Client: The target is a DUF1508 domain-containing protein from Halobacteria.

Target sequence: MSDADSDARFELYEDADGQWRWRLVHRNGNILADSGQGYASKQKAEQGAQSVKRNAPDAPLTTDGTQ

Starting minibinder: SAEEEAFREVVNQAFAILIIAKGAAGVSDLKELRKLHTAFRKGVKENPELQKLAEKIIKKNPGLEPGAIAVKVAAAVAGKSKLLPDPVRKFLKQ

Consultant: All the effects on binding discussed here, like the structures, are predicted by computation and have not been measured.

Client: What does K22R/E65N do to the starting binder?

Consultant: It is predicted to be severely damaging. In the starting design, our baseline, binder loop residue E65 hydrogen-bonds to target S51 and N55 and forms a salt bridge with R54, while K22 in binder helix 1 has no steady partner. Losing the negative charge is a plausible cause, but the mutant cannot be placed reliably on the target, and neither substitution is isolated.

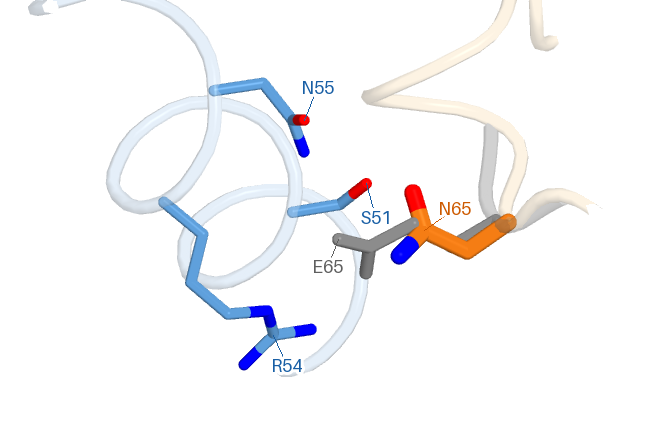
Binder E65N is overlaid on the earlier pose, with the old side chain gray, the new one orange, and target S51, R54 and N55 blue. Each close-up shows one of several predicted models, with close polar atoms joined by dashes; the text follows the consensus of the predictions, so the two can differ.

Client: What about S81Y, in a binder loop?

Consultant: That is predicted to be tolerated, with no real change, so the baseline stays. Serine has no steady contact, whereas the larger tyrosine reaches target D64. Elsewhere, binder H37 stops resting against target D34, which may offset the gain.

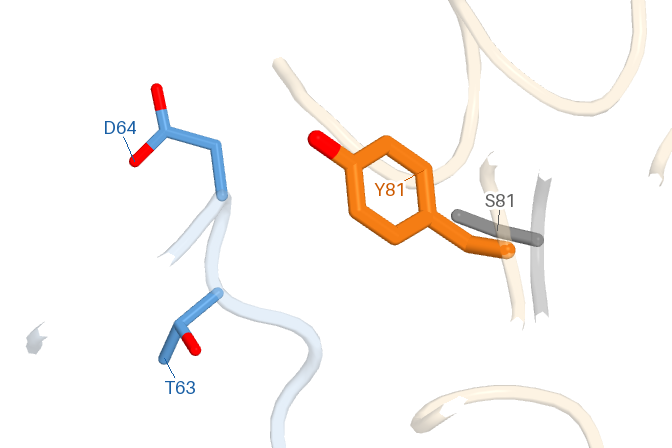
Binder S81Y is shown with target T63 and D64.

Client: How does V27D/H37N fare?

Consultant: The pair is predicted to be damaging. Binder loop residue V27 shares a backbone hydrogen bond with target I31, which the aspartate loses. In binder helix 2, H37 hydrogen-bonds to the backbone of target D34 and lies against D34 and G36, while the shorter asparagine only grazes S35 and G36. Either loss could contribute.

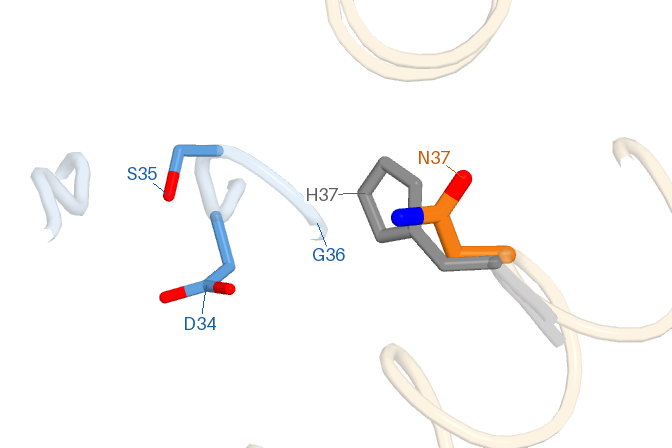
Binder H37N appears beside target D34, S35 and G36.

Client: And E9D/A21G, both in helix 1?

Consultant: This mutant is predicted to be tolerated, about level with the baseline, and is not kept. Binder D9 turns the glancing contacts of E9 into hydrogen bonds with target Q37 and Y39, but binder N12 loses its own bond to Q37. Glycine also gives up the alanine's packing against target L61. The gains and losses may cancel.

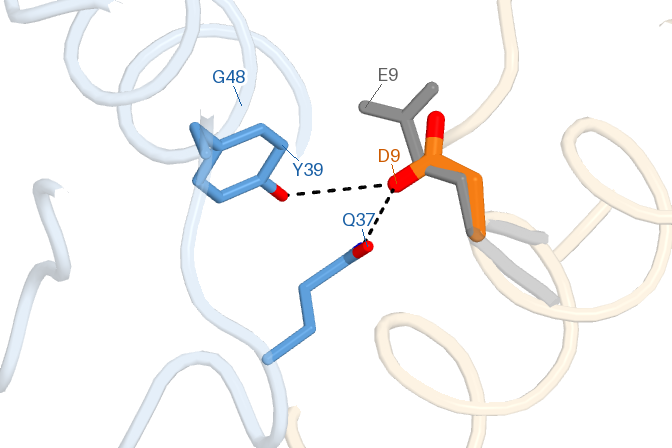
Binder E9D is drawn with target Q37, Y39 and G48.

Client: What happens with G67T, in helix 4?

Consultant: The prediction is that it is severely damaging. The backbone of binder G67 hydrogen-bonds to target S51, a close approach that probably leaves no room for a branched side chain. That is an inference, since the mutant has no dependable bound structure.

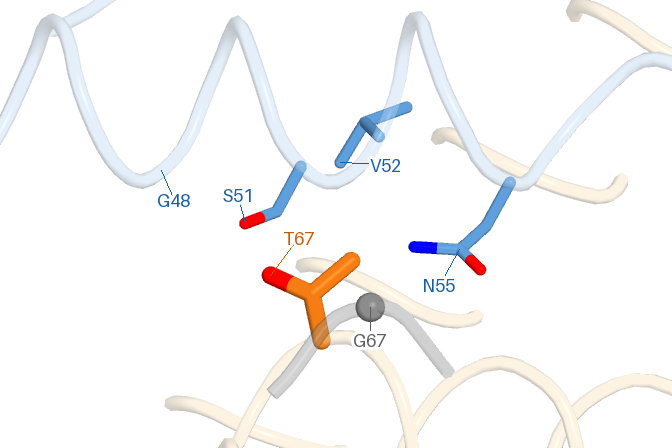
Binder G67T is shown among target G48, S51, V52 and N55.

Client: What is the effect of A21P/L50I?

Consultant: It is predicted to be highly damaging. Binder A21 sits against target L61, whereas L50 in binder helix 3 has no steady target contact. The new contacts are uncertain. Proline lacks the backbone NH that a helix needs and may distort helix 1, though L50I could also disturb the fold.

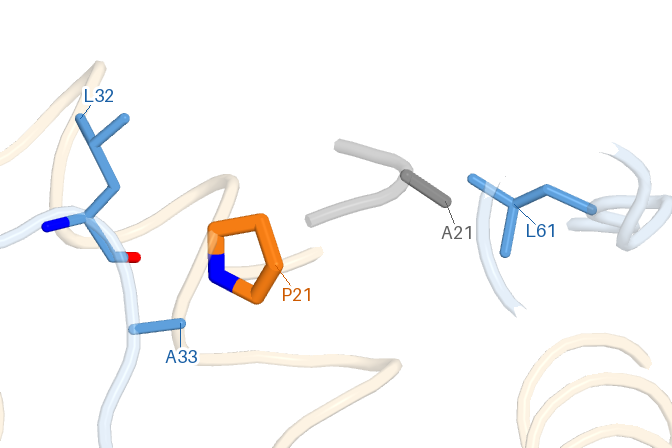
Binder A21P is overlaid on the earlier pose, with target L32, A33 and L61.

Client: How does V27S/H37S compare with the baseline?

Consultant: It is predicted to be tolerated, with little difference, and the baseline stands. Binder S27 keeps the backbone bond to target I31, while S37 loses the bond to target D34 and merely brushes G36. Some packing of binder I19, L30 and L33 against target I31 and A33 also goes. Set beside V27D/H37N, this suggests that the backbone pairing matters more than the histidine.

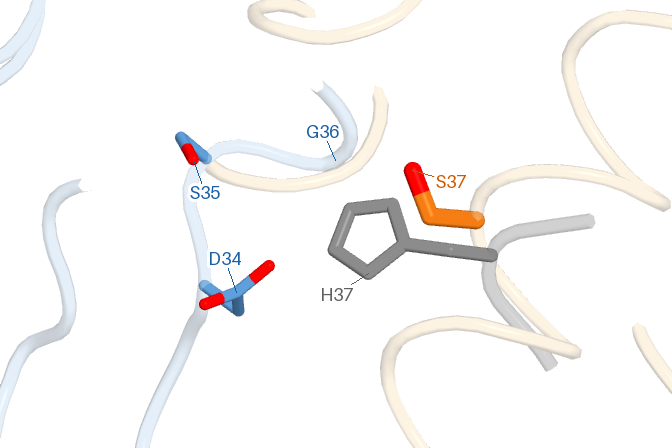
Binder H37S appears with target D34, S35 and G36.

Client: What about E9F/E65D?

Consultant: That combination is predicted to be damaging. Binder E9 only skims target Q37, Y39 and G48, and phenylalanine brings a bulky nonpolar ring there. Aspartate keeps the charge of E65 but has less reach toward target S51, R54 and N55. With no trustworthy model of the complex, I cannot separate the two.

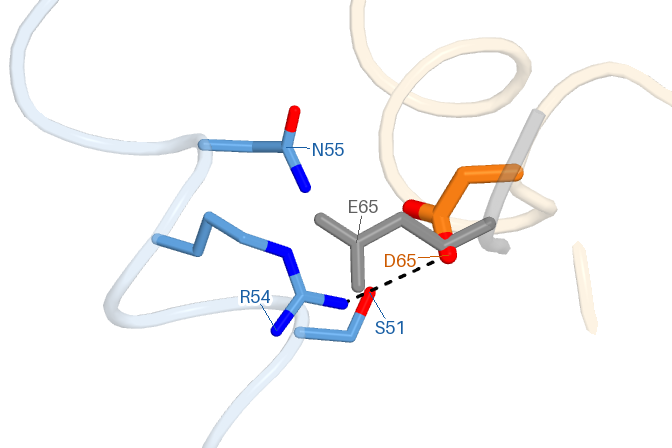
Binder E65D is shown with target S51, R54 and N55.

Client: And the loop substitutions A24L/S81G?

Consultant: They are predicted to be tolerated, essentially neutral, and are not carried forward. Leucine, like the alanine before it, hardly reaches target L32, and neither serine nor glycine at binder position 81 has a steady partner. Binder L33 gains packing against target D34, without evident benefit.

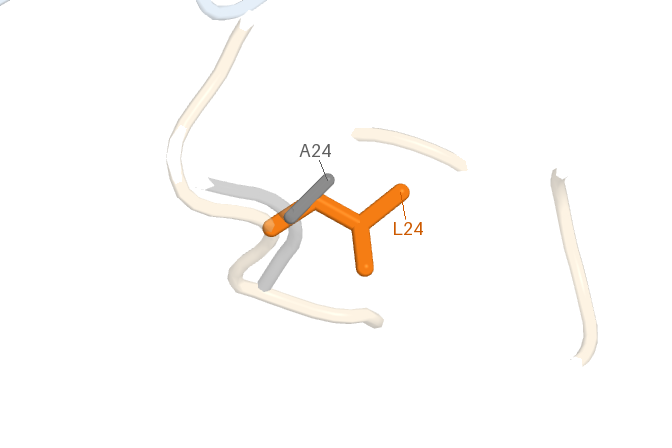
Binder A24L is shown with no target residue near enough to draw.

Client: What does N12I do in helix 1?

Consultant: It is predicted to be damaging. Binder N12 lies against target G36 and hydrogen-bonds to Q37. Isoleucine's side chain cannot make that bond, and its branching may fit poorly so near the target backbone, although the mutant's placement is too uncertain to confirm either idea.

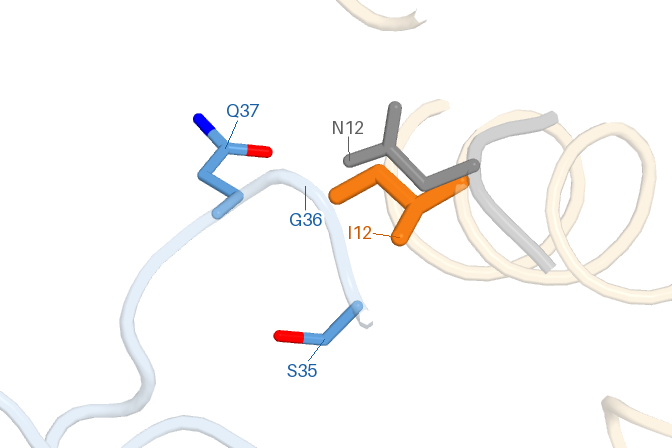
Binder N12I appears beside target S35, G36 and Q37.

Client: How about L33P/E65Y?

Consultant: This mutant is predicted to be severely damaging. L33 in binder helix 2 makes nonpolar contact with target I31 and A33, and proline could both shrink that contact and bend the helix. Tyrosine at binder position 65 cannot form the salt bridge to target R54. No reliable bound arrangement emerges, so either could be responsible.

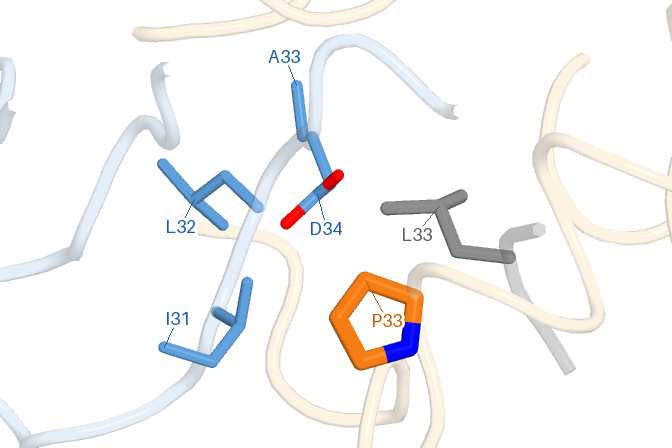
Binder L33P is drawn with target I31, L32, A33 and D34.

Client: What comes of A21H/A78S?

Consultant: It is predicted to be advantageous, and it becomes the baseline. Where binder A21 rests only against target L61, histidine spans A56, A59 and L61 and hydrogen-bonds to the A56 backbone. Its ring offers both a packing surface and a polar nitrogen. Position 78, in binder helix 4, stays in faint contact with target T62, and binder H37 loses its packing against target D34. H21 looks the likelier source of the gain, but no mutant isolates it.

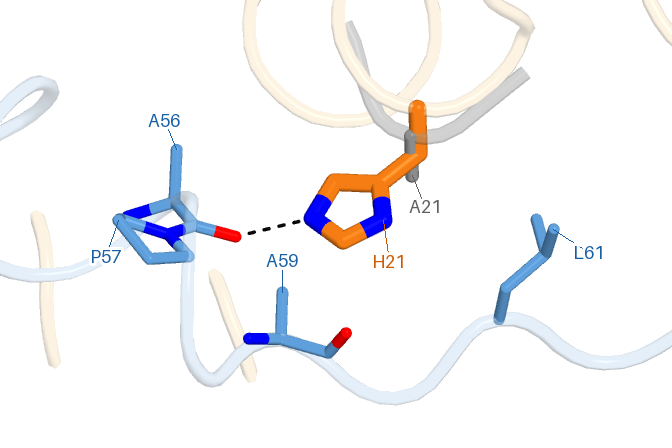
Binder A21H is shown with target A56, P57, A59 and L61.

Client: From there, what does G67T/A75W do?

Consultant: The predicted effect is severely damaging. Both substitutions add bulk to binder helix 4, where G67 bonds to target S51 and A75 just grazes target P60. The mutant cannot be positioned with confidence. G67T is highly damaging by itself in the starting design, so this says little about tryptophan.

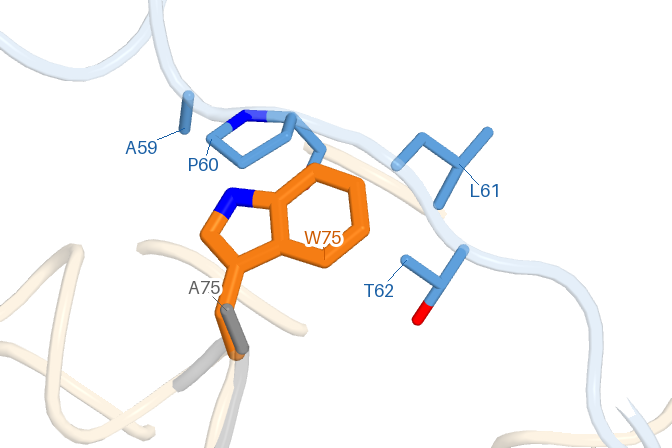
Binder A75W is overlaid on the earlier pose, with target A59, P60, L61 and T62.

Client: And E65K on its own?

Consultant: It is predicted to be highly damaging. Binder E65 pairs with the positive target R54 and hydrogen-bonds to S51 and N55. The lysine's contacts are unresolved, but reversing the charge would be expected to turn attraction into repulsion. As a single substitution, it shows that position 65 itself matters to the prediction.

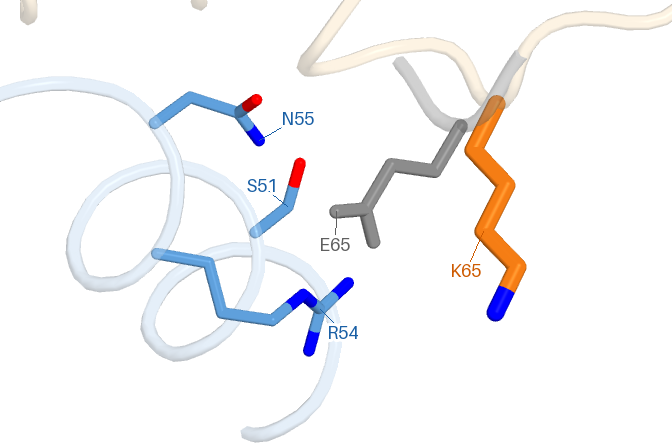
Binder E65K appears with target S51, R54 and N55.

Client: What about Q13L/E65D?

Consultant: Together they are predicted to be damaging. Binder D65 keeps the salt bridge and hydrogen bonds but no longer packs against target S51. In binder helix 1, Q13 bonds to the backbone of target G48 and leans on V52, whereas leucine only skims these, W22 and Y39. Binder E9 also loses a bond to target Y39. Keeping the charge may limit the harm, but the remaining cost could come from either substitution.

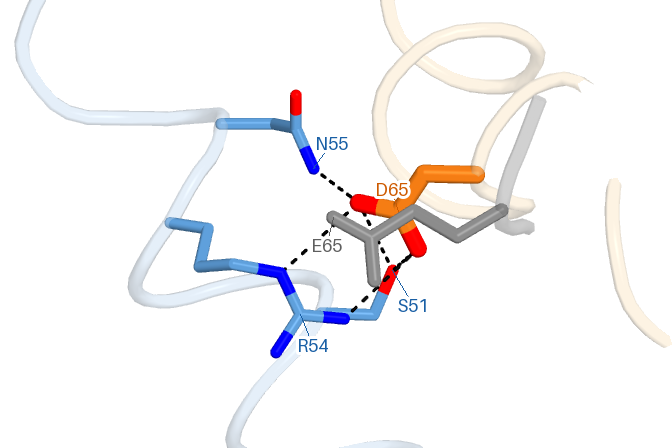
Binder E65D is drawn beside target S51, R54 and N55.

Client: How does G67Y/A68R turn out?

Consultant: It is predicted to be severely damaging. Two small residues in binder helix 4 become large ones, where G67 bonds to target S51 and A68 lightly touches S51 and N55. Crowding would fit both this result and G67T, though there is no dependable complex in which to see it.

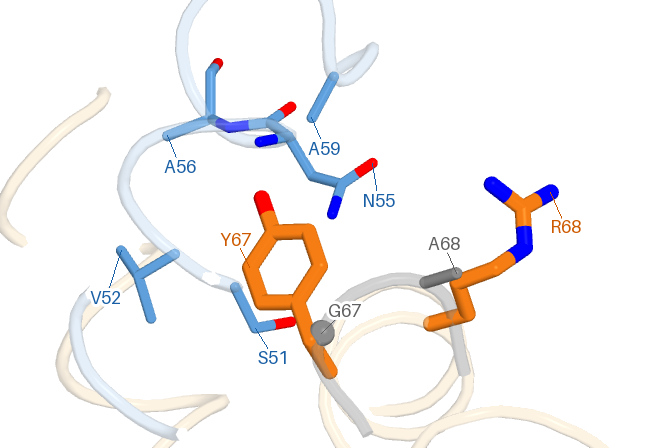
Binder G67Y/A68R is shown with target S51, V52, N55, A56 and A59.

Client: And R34K/E65Y?

Consultant: The prediction marks this pair as highly damaging. R34 in binder helix 2 hydrogen-bonds to target Y13 and lies against target R21 despite their like charges. Lysine keeps the charge but lacks arginine's flat, stackable group, while E65Y removes the acid facing target R54. The new contacts are unclear, and since every mutant at position 65 does worse, R34K cannot be judged separately.

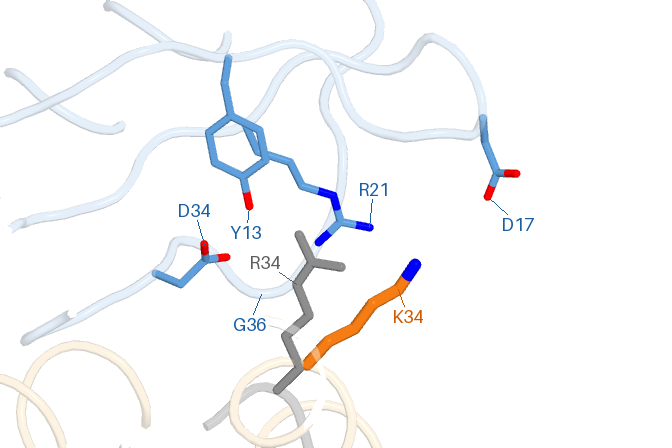
Binder R34K appears with target Y13, D17, R21, D34 and G36.

Client: What does A25K do, in the loop after helix 1?

Consultant: It is predicted to be advantageous, and it joins A21H/A78S in the baseline. Alanine and lysine make the same backbone hydrogen bond to target N30, so the contacts do not explain the gain. A positive charge may suit this acidic target at longer range, but that is conjecture.

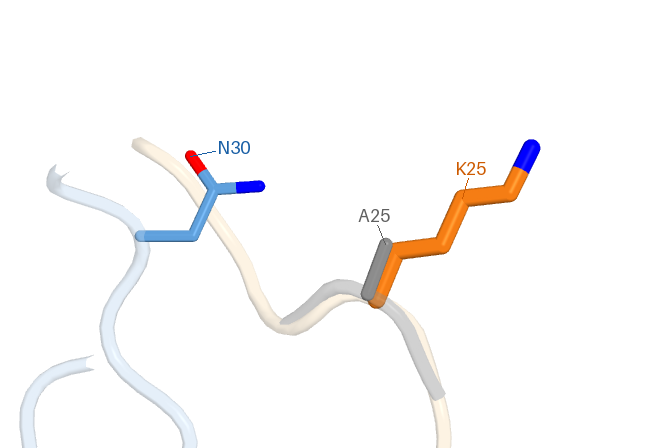
Binder A25K is shown beside target N30.

Client: What about I19S/A24E?

Consultant: This mutant is predicted to be advantageous and becomes the baseline. In binder helix 1, S19 trades isoleucine's packing against target A33 for a hydrogen bond to the L32 backbone. In the loop, where A24 only brushes target L32, glutamate lies against target H26 and bonds through its backbone to N30. Binder L33 and H37 gain packing against target I31 and D34, respectively, while binder Q13 loses its bond to target G48. The new polar contacts may seat this region better, though neither substitution can take the credit alone.

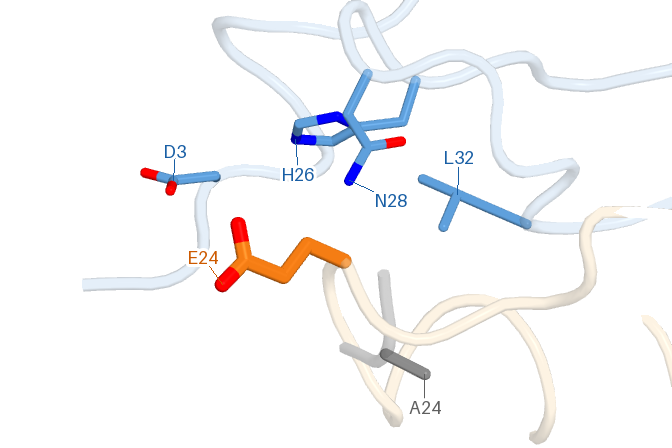
Binder A24E is shown with the old binder overlaid on the new pose, beside target D3, H26, N28 and L32.

Client: Which design comes out best overall?

Consultant: The one carrying I19S/A21H/A24E/A25K/A78S. It is predicted to be far better than the starting design, and its interface is modelled with confidence.

Final sequence: SAEEEAFREVVNQAFAILSIHKGEKGVSDLKELRKLHTAFRKGVKENPELQKLAEKIIKKNPGLEPGAIAVKVAAAVSGKSKLLPDPVRKFLKQ

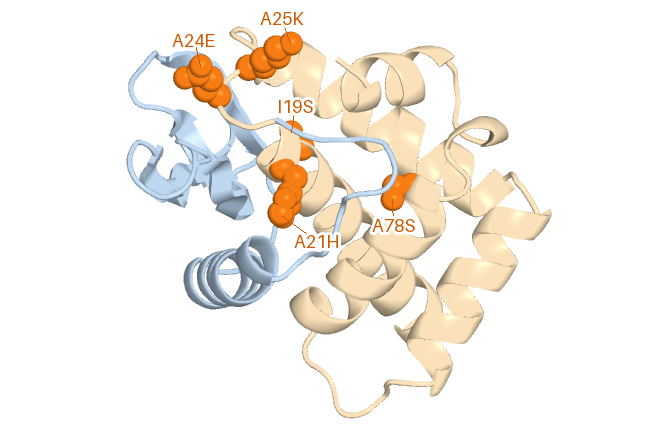
The whole final complex is shown with the target pale blue, the binder pale orange and the side chains that differ from the start as orange spheres.

Client: So what does this target want from a binder?

Consultant: The predictions favor glutamate at binder position 65, facing target R54 and N55, glycine at binder position 67, close against target S51, and asparagine at binder position 12, bonding to target Q37. Single substitutions support each of these, as well as lysine at binder position 25.

With less certainty, because they arrive in pairs, they favor binder H21 against target A56, A59 and L61, and binder S19 and E24 near target L32, H26 and N30. Binder position 27 appears to need a residue that preserves its backbone bond to target I31, as valine and serine do.

Nonpolar packing supports the modelled interface: binder A16 meets target W22, binder I20 meets target L24 and A33, binder L30 and L33 cover target I31, and binder V71 meets target N55 and A59. Most of those positions are not varied here.

The predictions argue against removing or reversing the charge at binder position 65, adding bulk at 67, putting isoleucine at 12 and, probably, placing proline in the helices that face the target.